Engineer: The target is bacterioferritin from Clostridia: MKGDPKLIEALNSLLADELTAINQYIVHSEMCASWGYGKLHDQFEKRAITEMKHAETLISRILFLEGVPIVSQLKDIHIGSEIPKQLENDRLAEAGAIAAYNQAIKLAGDVNDYATREILQQILNDEDRHIDEIEELQEQVGHMTLPVFLSTQVG

The starting binder is: GSDEIVVEAVQEFLQALLKILDYFVKRYFINGTDPDDDDDDDFDAFEKAFEEFVEKVKSNDAMDDDEFEQFVRIAKRLVKFFIKLLKRLRKLR

Here is the predicted structure of the unmutated complex.
Amino acid sequence: MKGDPKLIEALNSLLADELTAINQYIVHSEMCASWGYGKLHDQFEKRAITEMKHAETLISRILFLEGVPIVSQLKDIHIGSEIPKQLENDRLAEAGAIAAYNQAIKLAGDVNDYATREILQQILNDEDRHIDEIEELQEQVGHMTLPVFLSTQVG
Amino acid sequence: GSDEIVVEAVQEFLQALLKILDYFVKRYFINGTDPDDDDDDDFDAFEKAFEEFVEKVKSNDAMDDDEFEQFVRIAKRLVKFFIKLLKRLRKLR
């Protein structure tokens, strides 16, 4: 089925965001592992796996719409040298994703592609959960202080 | 820490991994190759890129031992994720 060209362009922009997020979250996950914070490592890795599934879903939809998936473009990754910066950089990535998915959901509706709109809505629900999880960690850092918070993340 | 040299190397390595991913996405979905002709050795392309890039980083001698170990750990994990992603994409065929 031929999709609307503007919708395919938006799907490829989201795909670039997803590939960028996978890499950023993996780097943060492995940095946490090297520091001995196994629980942060596990949470960040799980988030990276979810973004990988989002990338697969976007590729599949672009192909169905007879578009060409663009996987060779990486946007900027933002690596934090310490945990509070990692959390803020990842929160900003999720906030940007939420804004981009909302815009693409509206566009899918505007071009009468409700199947794409539903697919994007399911992904957006994951991004809402991700930002909530990150903000919860940031609140714990603020409530406990960083050294106390980090002691709860060893594992 | 002072991980900027490691992050720069990782960003450069990611470009190599993305080129490999792009080649296989085009091969599997755009150029219309037969799924029955897919080869398990296709995943070795990411491992080979890792080995070549590690040798490049070593020959540049810009990293100390701790920075190099950190780069290698991150790069290995990225390879595993790209292989996993390609395996999932292959199942779409």

Analyst: All structures and binding changes here are predictions, not measurements.

Engineer: What does L21I/D22Q/F43L do? Binder Leu21 touches target Val71, Asp22 touches Val71 and Ser72, and Phe43 has no steady contact.

Analyst: It brings a large predicted loss, although Ile21 keeps Val71 and Gln22 adds hydrogen bonds to that target loop. The contacts don't explain it well.

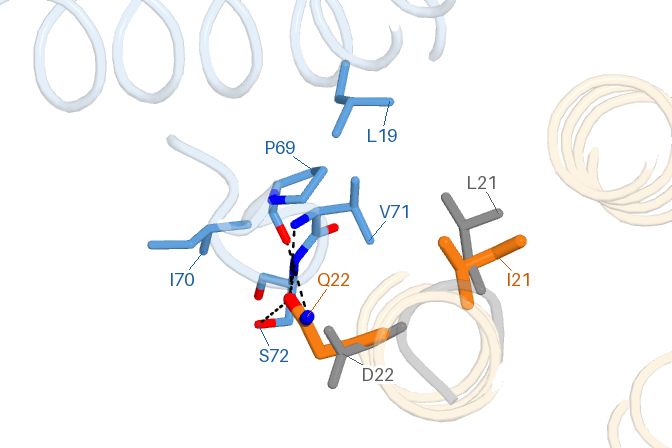
D22Q and L21I near target Pro69, Val71 and Ser72, with old side chains gray, new ones orange and target residues blue. Here and below, any dashes link polar atoms that lie close in one sampled model; the discussion ignores those that don't recur across predictions.

Engineer: And L14R/D22R/L89F, again from the start? Leu14 meets target Asn23 and Leu74, Asp22 the same loop, and Leu89 target Glu56 and Ile59.

Analyst: It comes out far behind in the prediction, with no reliable placement. Added charge or bulk may disturb the fit.

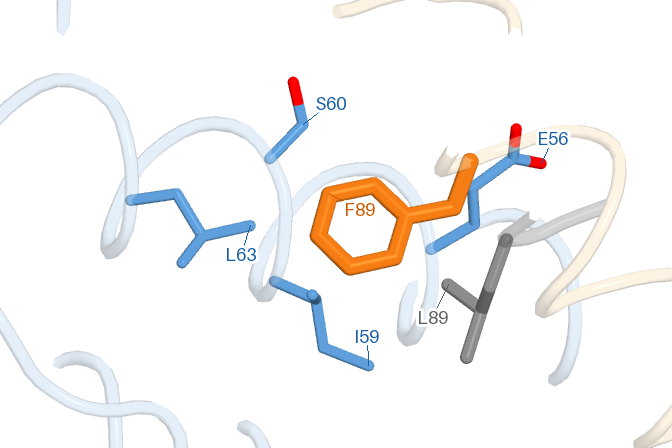
L89F near target Glu56, Ile59 and Leu63, with the variant overlaid on the earlier pose.

Engineer: What about F81L/L92F? Phe81 spans target Ile26, Glu45, Ala48 and Ile49, while Leu92 touches Ser60.

Analyst: It is predicted to bind much worse. Phe92 adds target Glu56, but Leu81 retains only Ile26, so the ring at 81 probably fills space that leucine cannot.

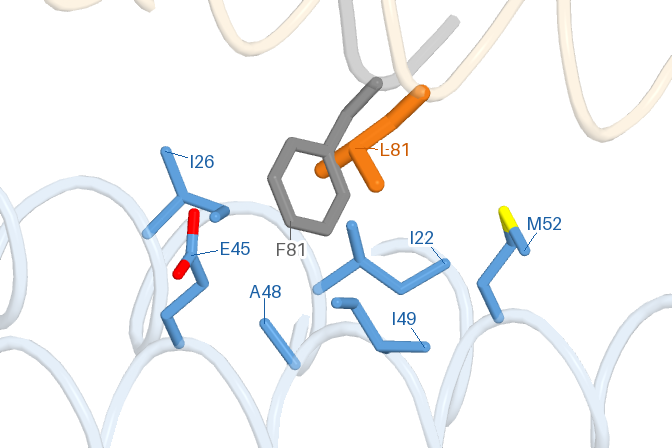
F81L near target Ile26, Glu45, Ala48 and Ile49.

Engineer: In R73E/K84Y, the original Arg73 grazes target Glu30 and Ser34, and Lys84 rests on Met52. What happens?

Analyst: The pair is predicted to be deleterious. Tyr84 keeps target Met52, though binder Arg88 loses it. Trading two positive side chains for an acid and a ring may suit this acidic surface poorly.

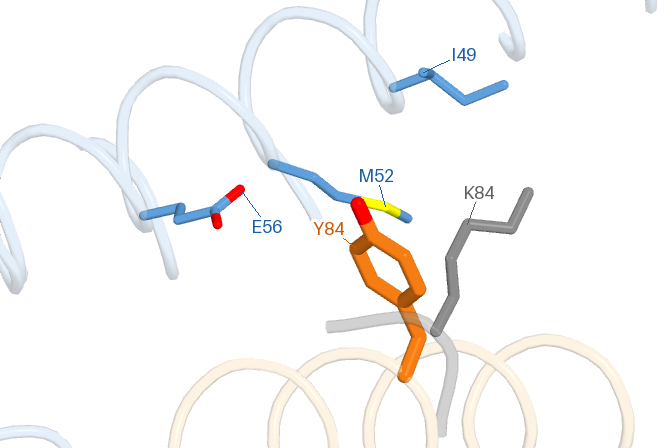
K84Y near target Ile49, Met52 and Glu56.

Engineer: How does Q70L/R88N fare? Gln70 brushes target Met31 and Ser34, while Arg88 touches Met52 and forms a salt bridge with Glu56.

Analyst: It is a predicted gain and becomes the running best. Leu70 settles against target Met31, and Asn88 hydrogen-bonds to Glu56. Pairing leucine with nonpolar methionine plausibly helps, though neither mutation is isolated.

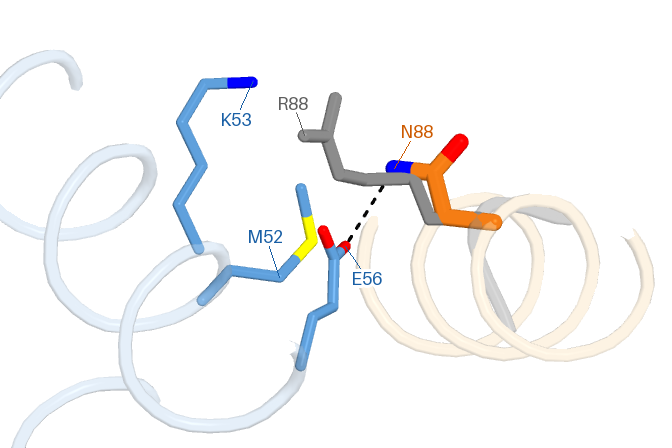
R88N near target Met52, Lys53 and Glu56.

Engineer: What does D3E/R77E do on that background? Asp3 skims target Met31, Trp35 and Ser81. Arg77 touches Ile26 and forms salt bridges with Glu30 and Glu45.

Analyst: It is predicted to be neutral and isn't kept. Glu3 gains packing on target Met31, while Glu77 sits near two like charges. Either the effects cancel or those salt bridges contribute little.

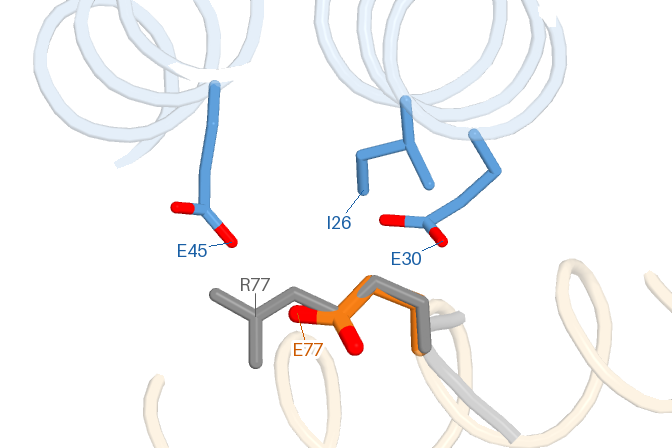
R77E near target Ile26, Glu30 and Glu45.

Engineer: And L18D/F29H/R73K? Leu18 lies on target Leu74, Phe29 on Leu63, and Arg73 now on Glu30 and Ser34.

Analyst: It is predicted to impair binding. The pose shifts, and although Asp18 hydrogen-bonds to target Leu74's backbone, His29 loses Leu63 and Lys73 hardly reaches Glu30. Polar groups probably cover the two target leucines less well.

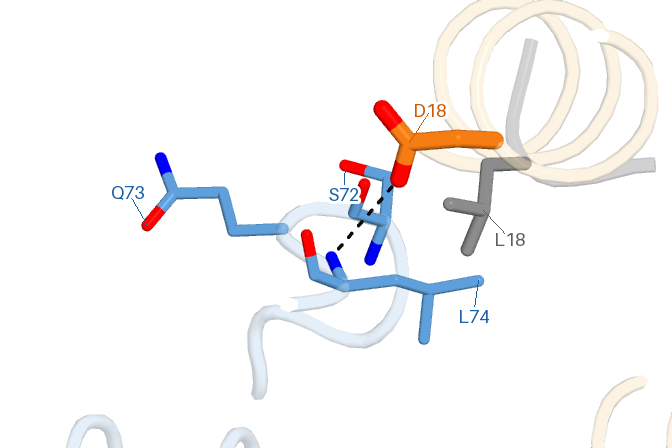
L18D near target Ser72, Gln73 and Leu74, with the old binder overlaid on the new pose.

Engineer: What about L14V/V25P? Leu14 touches target Asn23 and Leu74, and Val25 touches Pro69 and Val71.

Analyst: The predicted loss is large. Val14 no longer reaches target Leu74, and Pro25 loses Pro69. Proline also lacks the backbone NH a helix needs, so it may distort the binder's first helix.

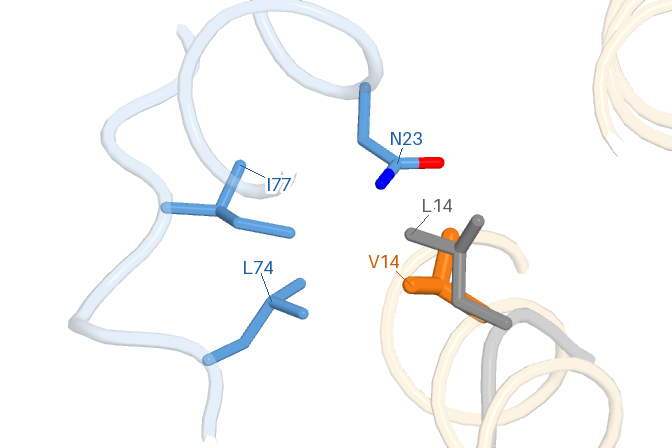
L14V near target Asn23, Leu74 and Ile77.

Engineer: How about I74W/K84Y/L89H? Ile74 sits on target Val27, Lys84 on Met52, and Leu89 on Glu56 and Ile59.

Analyst: It is predicted to be strongly deleterious, and no dependable pose emerges. Tyr84 allowed a pose earlier, so crowding by Trp74 or polarity at His89 seems the likelier cause.

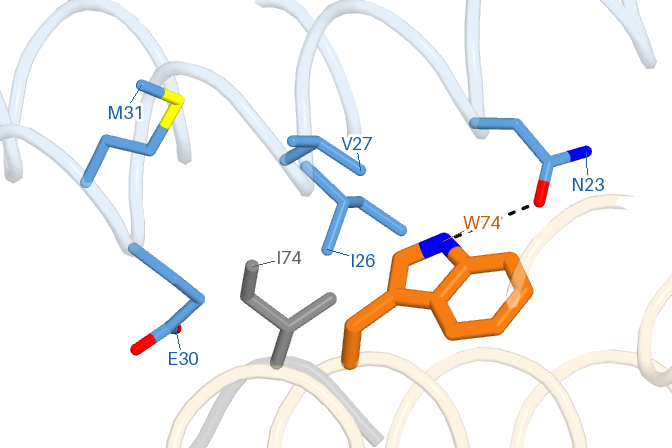
I74W near target Ile26, Val27, Glu30 and Met31.

Engineer: What does V7I/L14Y/K19N do? Val7 touches target Ile79, Leu14 touches Asn23 and Leu74, and Lys19 has no lasting contact.

Analyst: It comes out ahead in the prediction and is the new running best. Ile7 keeps target Ile79, and Asn19 grazes Ser72. Tyr14 retains both of leucine's partners, adds target Leu19 and hydrogen-bonds to its backbone. Binder Gln11 and Gln15 also gain hydrogen bonds, to target Asn23 and Ser72's backbone. Tyrosine's reach and hydroxyl may explain the gain, but the three mutations share the credit.

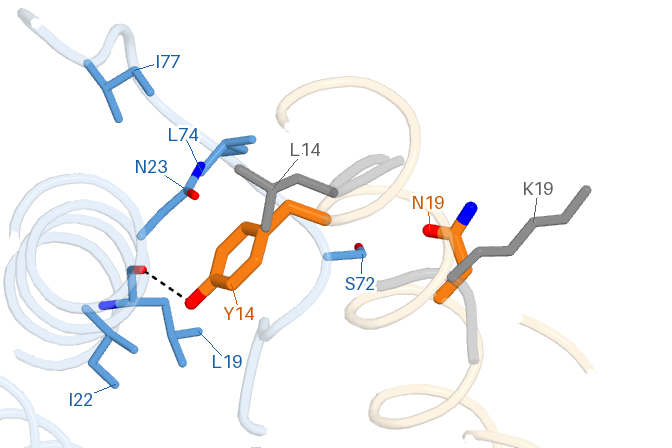
L14Y and K19N near target Leu19, Asn23, Ser72 and Leu74.

Engineer: From there, what about L85V/N88H/L89R? All three original residues touch target Glu56, with Asn88 hydrogen-bonding to it. Leu85 also covers Met52, and Leu89 covers Ile59.

Analyst: Predicted binding is much worse. Val85 loses target Met52, His88 loses the hydrogen bond, and Arg89 merely brushes Leu63. This end of the helix probably depends on its leucines for packing.

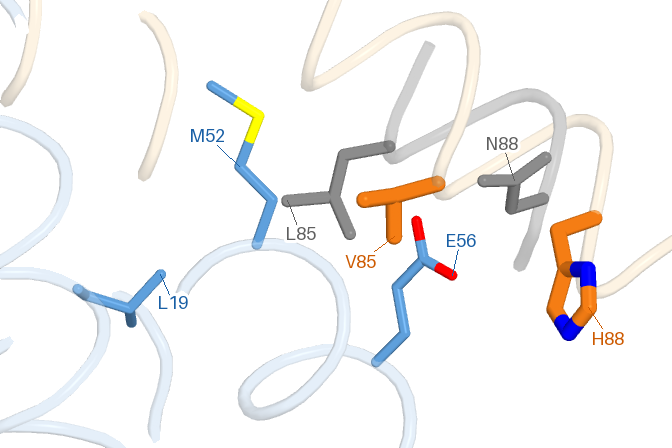
L85V and N88H near target Leu19, Met52 and Glu56.

Engineer: And Q11N/N88R? Gln11 hydrogen-bonds to target Asn23 and touches Ile77, while Asn88 hydrogen-bonds to Glu56.

Analyst: The prediction is about level, so the running best stays. Asn11 keeps both contacts, and Arg88 restores the salt bridge and touches target Lys53. Either partner for Glu56 seems acceptable, hinting that Leu70 drove the earlier gain.

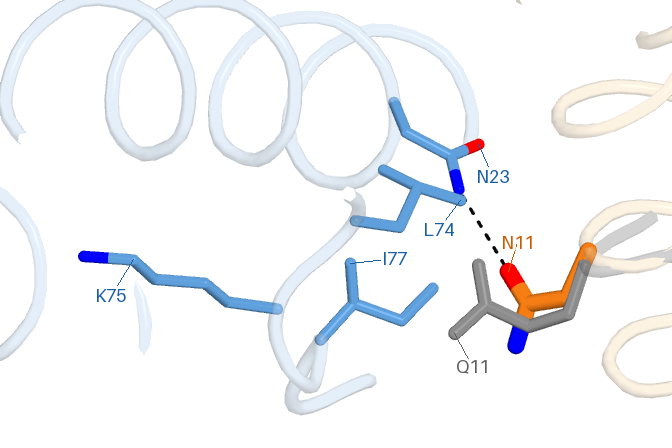
Q11N near target Asn23, Leu74 and Ile77.

Engineer: How does I7V/L21R/L89Y fare? Ile7 meets target Ile79, Leu21 meets Val71, and Leu89 meets Glu56 and Ile59.

Analyst: It falls far behind in the prediction. The binder shifts: Arg21 moves to target Ser72, Tyr89 moves to Val71, and Tyr14 loses its bond to Leu19. Val7 keeps Ile79 and was in the starting design, so the leucine replacements are more suspect.

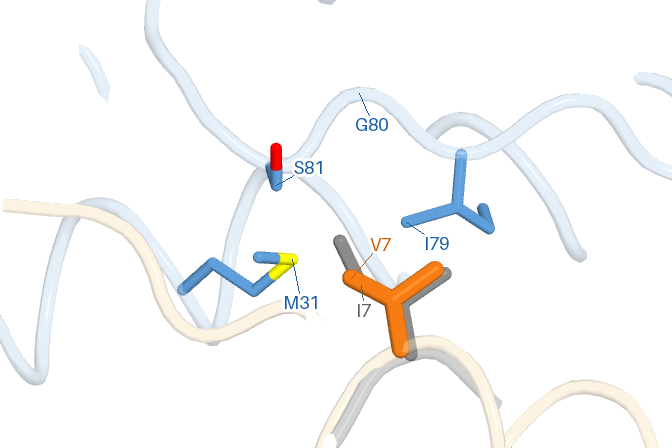
I7V near target Met31, Ile79 and Ser81, with the old binder overlaid on the new pose.

Engineer: What about G1L/L70I/I74K? Gly1 has no steady partner, Leu70 touches target Met31, and Ile74 touches Val27 and Glu30.

Analyst: It is predicted to impair binding severely. In a shifted pose, neither Leu1 nor Ile70 holds a contact, and Lys74 hydrogen-bonds to target His41. Losing nonpolar cover over Val27 and Met31 is a plausible cause.

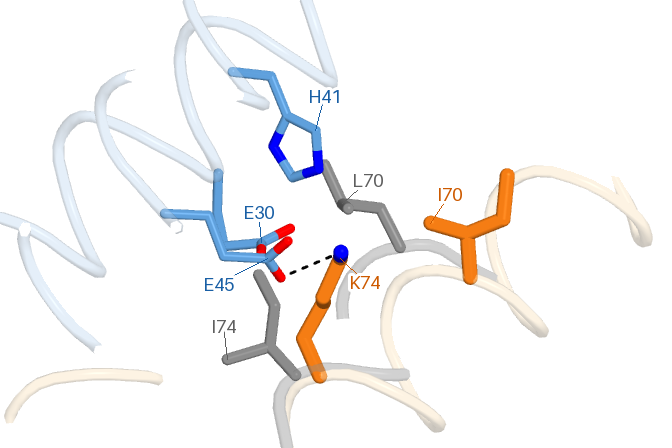
I74K and L70I near target Glu30, His41 and Glu45, with the old binder overlaid on the new pose.

Engineer: And V10L/Q11H/D22L? Val10 skims target Asn23 and Val27, Gln11 bonds to Asn23 and touches Ile77, and Asp22 lies against Val71 and Ser72.

Analyst: It is a predicted loss. Leu10 only grazes target Val27, and Leu22 keeps the same neighbours. His11 moves to target Leu74 and gives up the Asn23 hydrogen bond, while binder Leu70 loses Met31. Those two lost contacts may account for it.

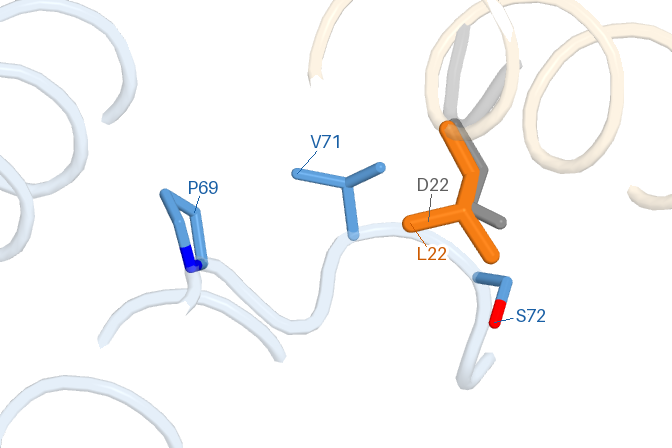
D22L near target Pro69, Val71 and Ser72.

Engineer: Which design is best overall?

Analyst: The one carrying V7I/L14Y/K19N/Q70L/R88N, which is predicted to bind better than the start, with a confidently modelled interface: GSDEIVIEAVQEFYQALLNILDYFVKRYFINGTDPDDDDDDDFDAFEKAFEEFVEKVKSNDAMDDDEFELFVRIAKRLVKFFIKLLKNLRKLR

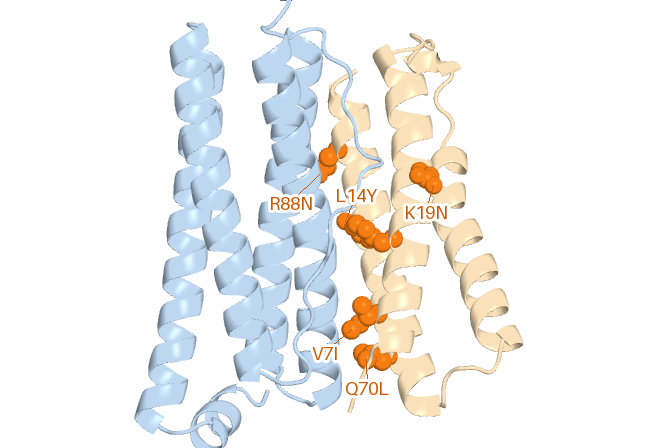
The final complex, with the target pale blue, the binder pale orange and side chains that differ from the start as orange spheres.

Engineer: So what does this target want from a binder?

Analyst: The predictions favor two helices with well-fitted nonpolar side chains and a few hydrogen bonds, though mutations always came in groups, so each preference is an inference.

On the binder's first helix, they favor tyrosine at 14, reaching target Leu19, Asn23 and Leu74, and an amide at 11 for Asn23. Nonpolar residues at 7, 18, 21, 25 and 29 cover target Ile79, Leu74, Val71, Pro69 and Leu63. Every variant replacing binder Asp22 fared worse.

On the third helix, they favor Leu70 and Ile74 over target Met31 and Val27, Phe81 across Ile26, Ala48 and Ile49, Leu85 on Met52, and Leu89 on Ile59. Binder position 88 accepts asparagine or arginine opposite target Glu56.

They disfavor shrinking binder residues 14, 81 or 85, placing charges at 14, 18, 21 or 74, putting proline within the first helix, and replacing Leu89 with a ring or a charge. New hydrogen bonds did not rescue variants that gave up nonpolar packing.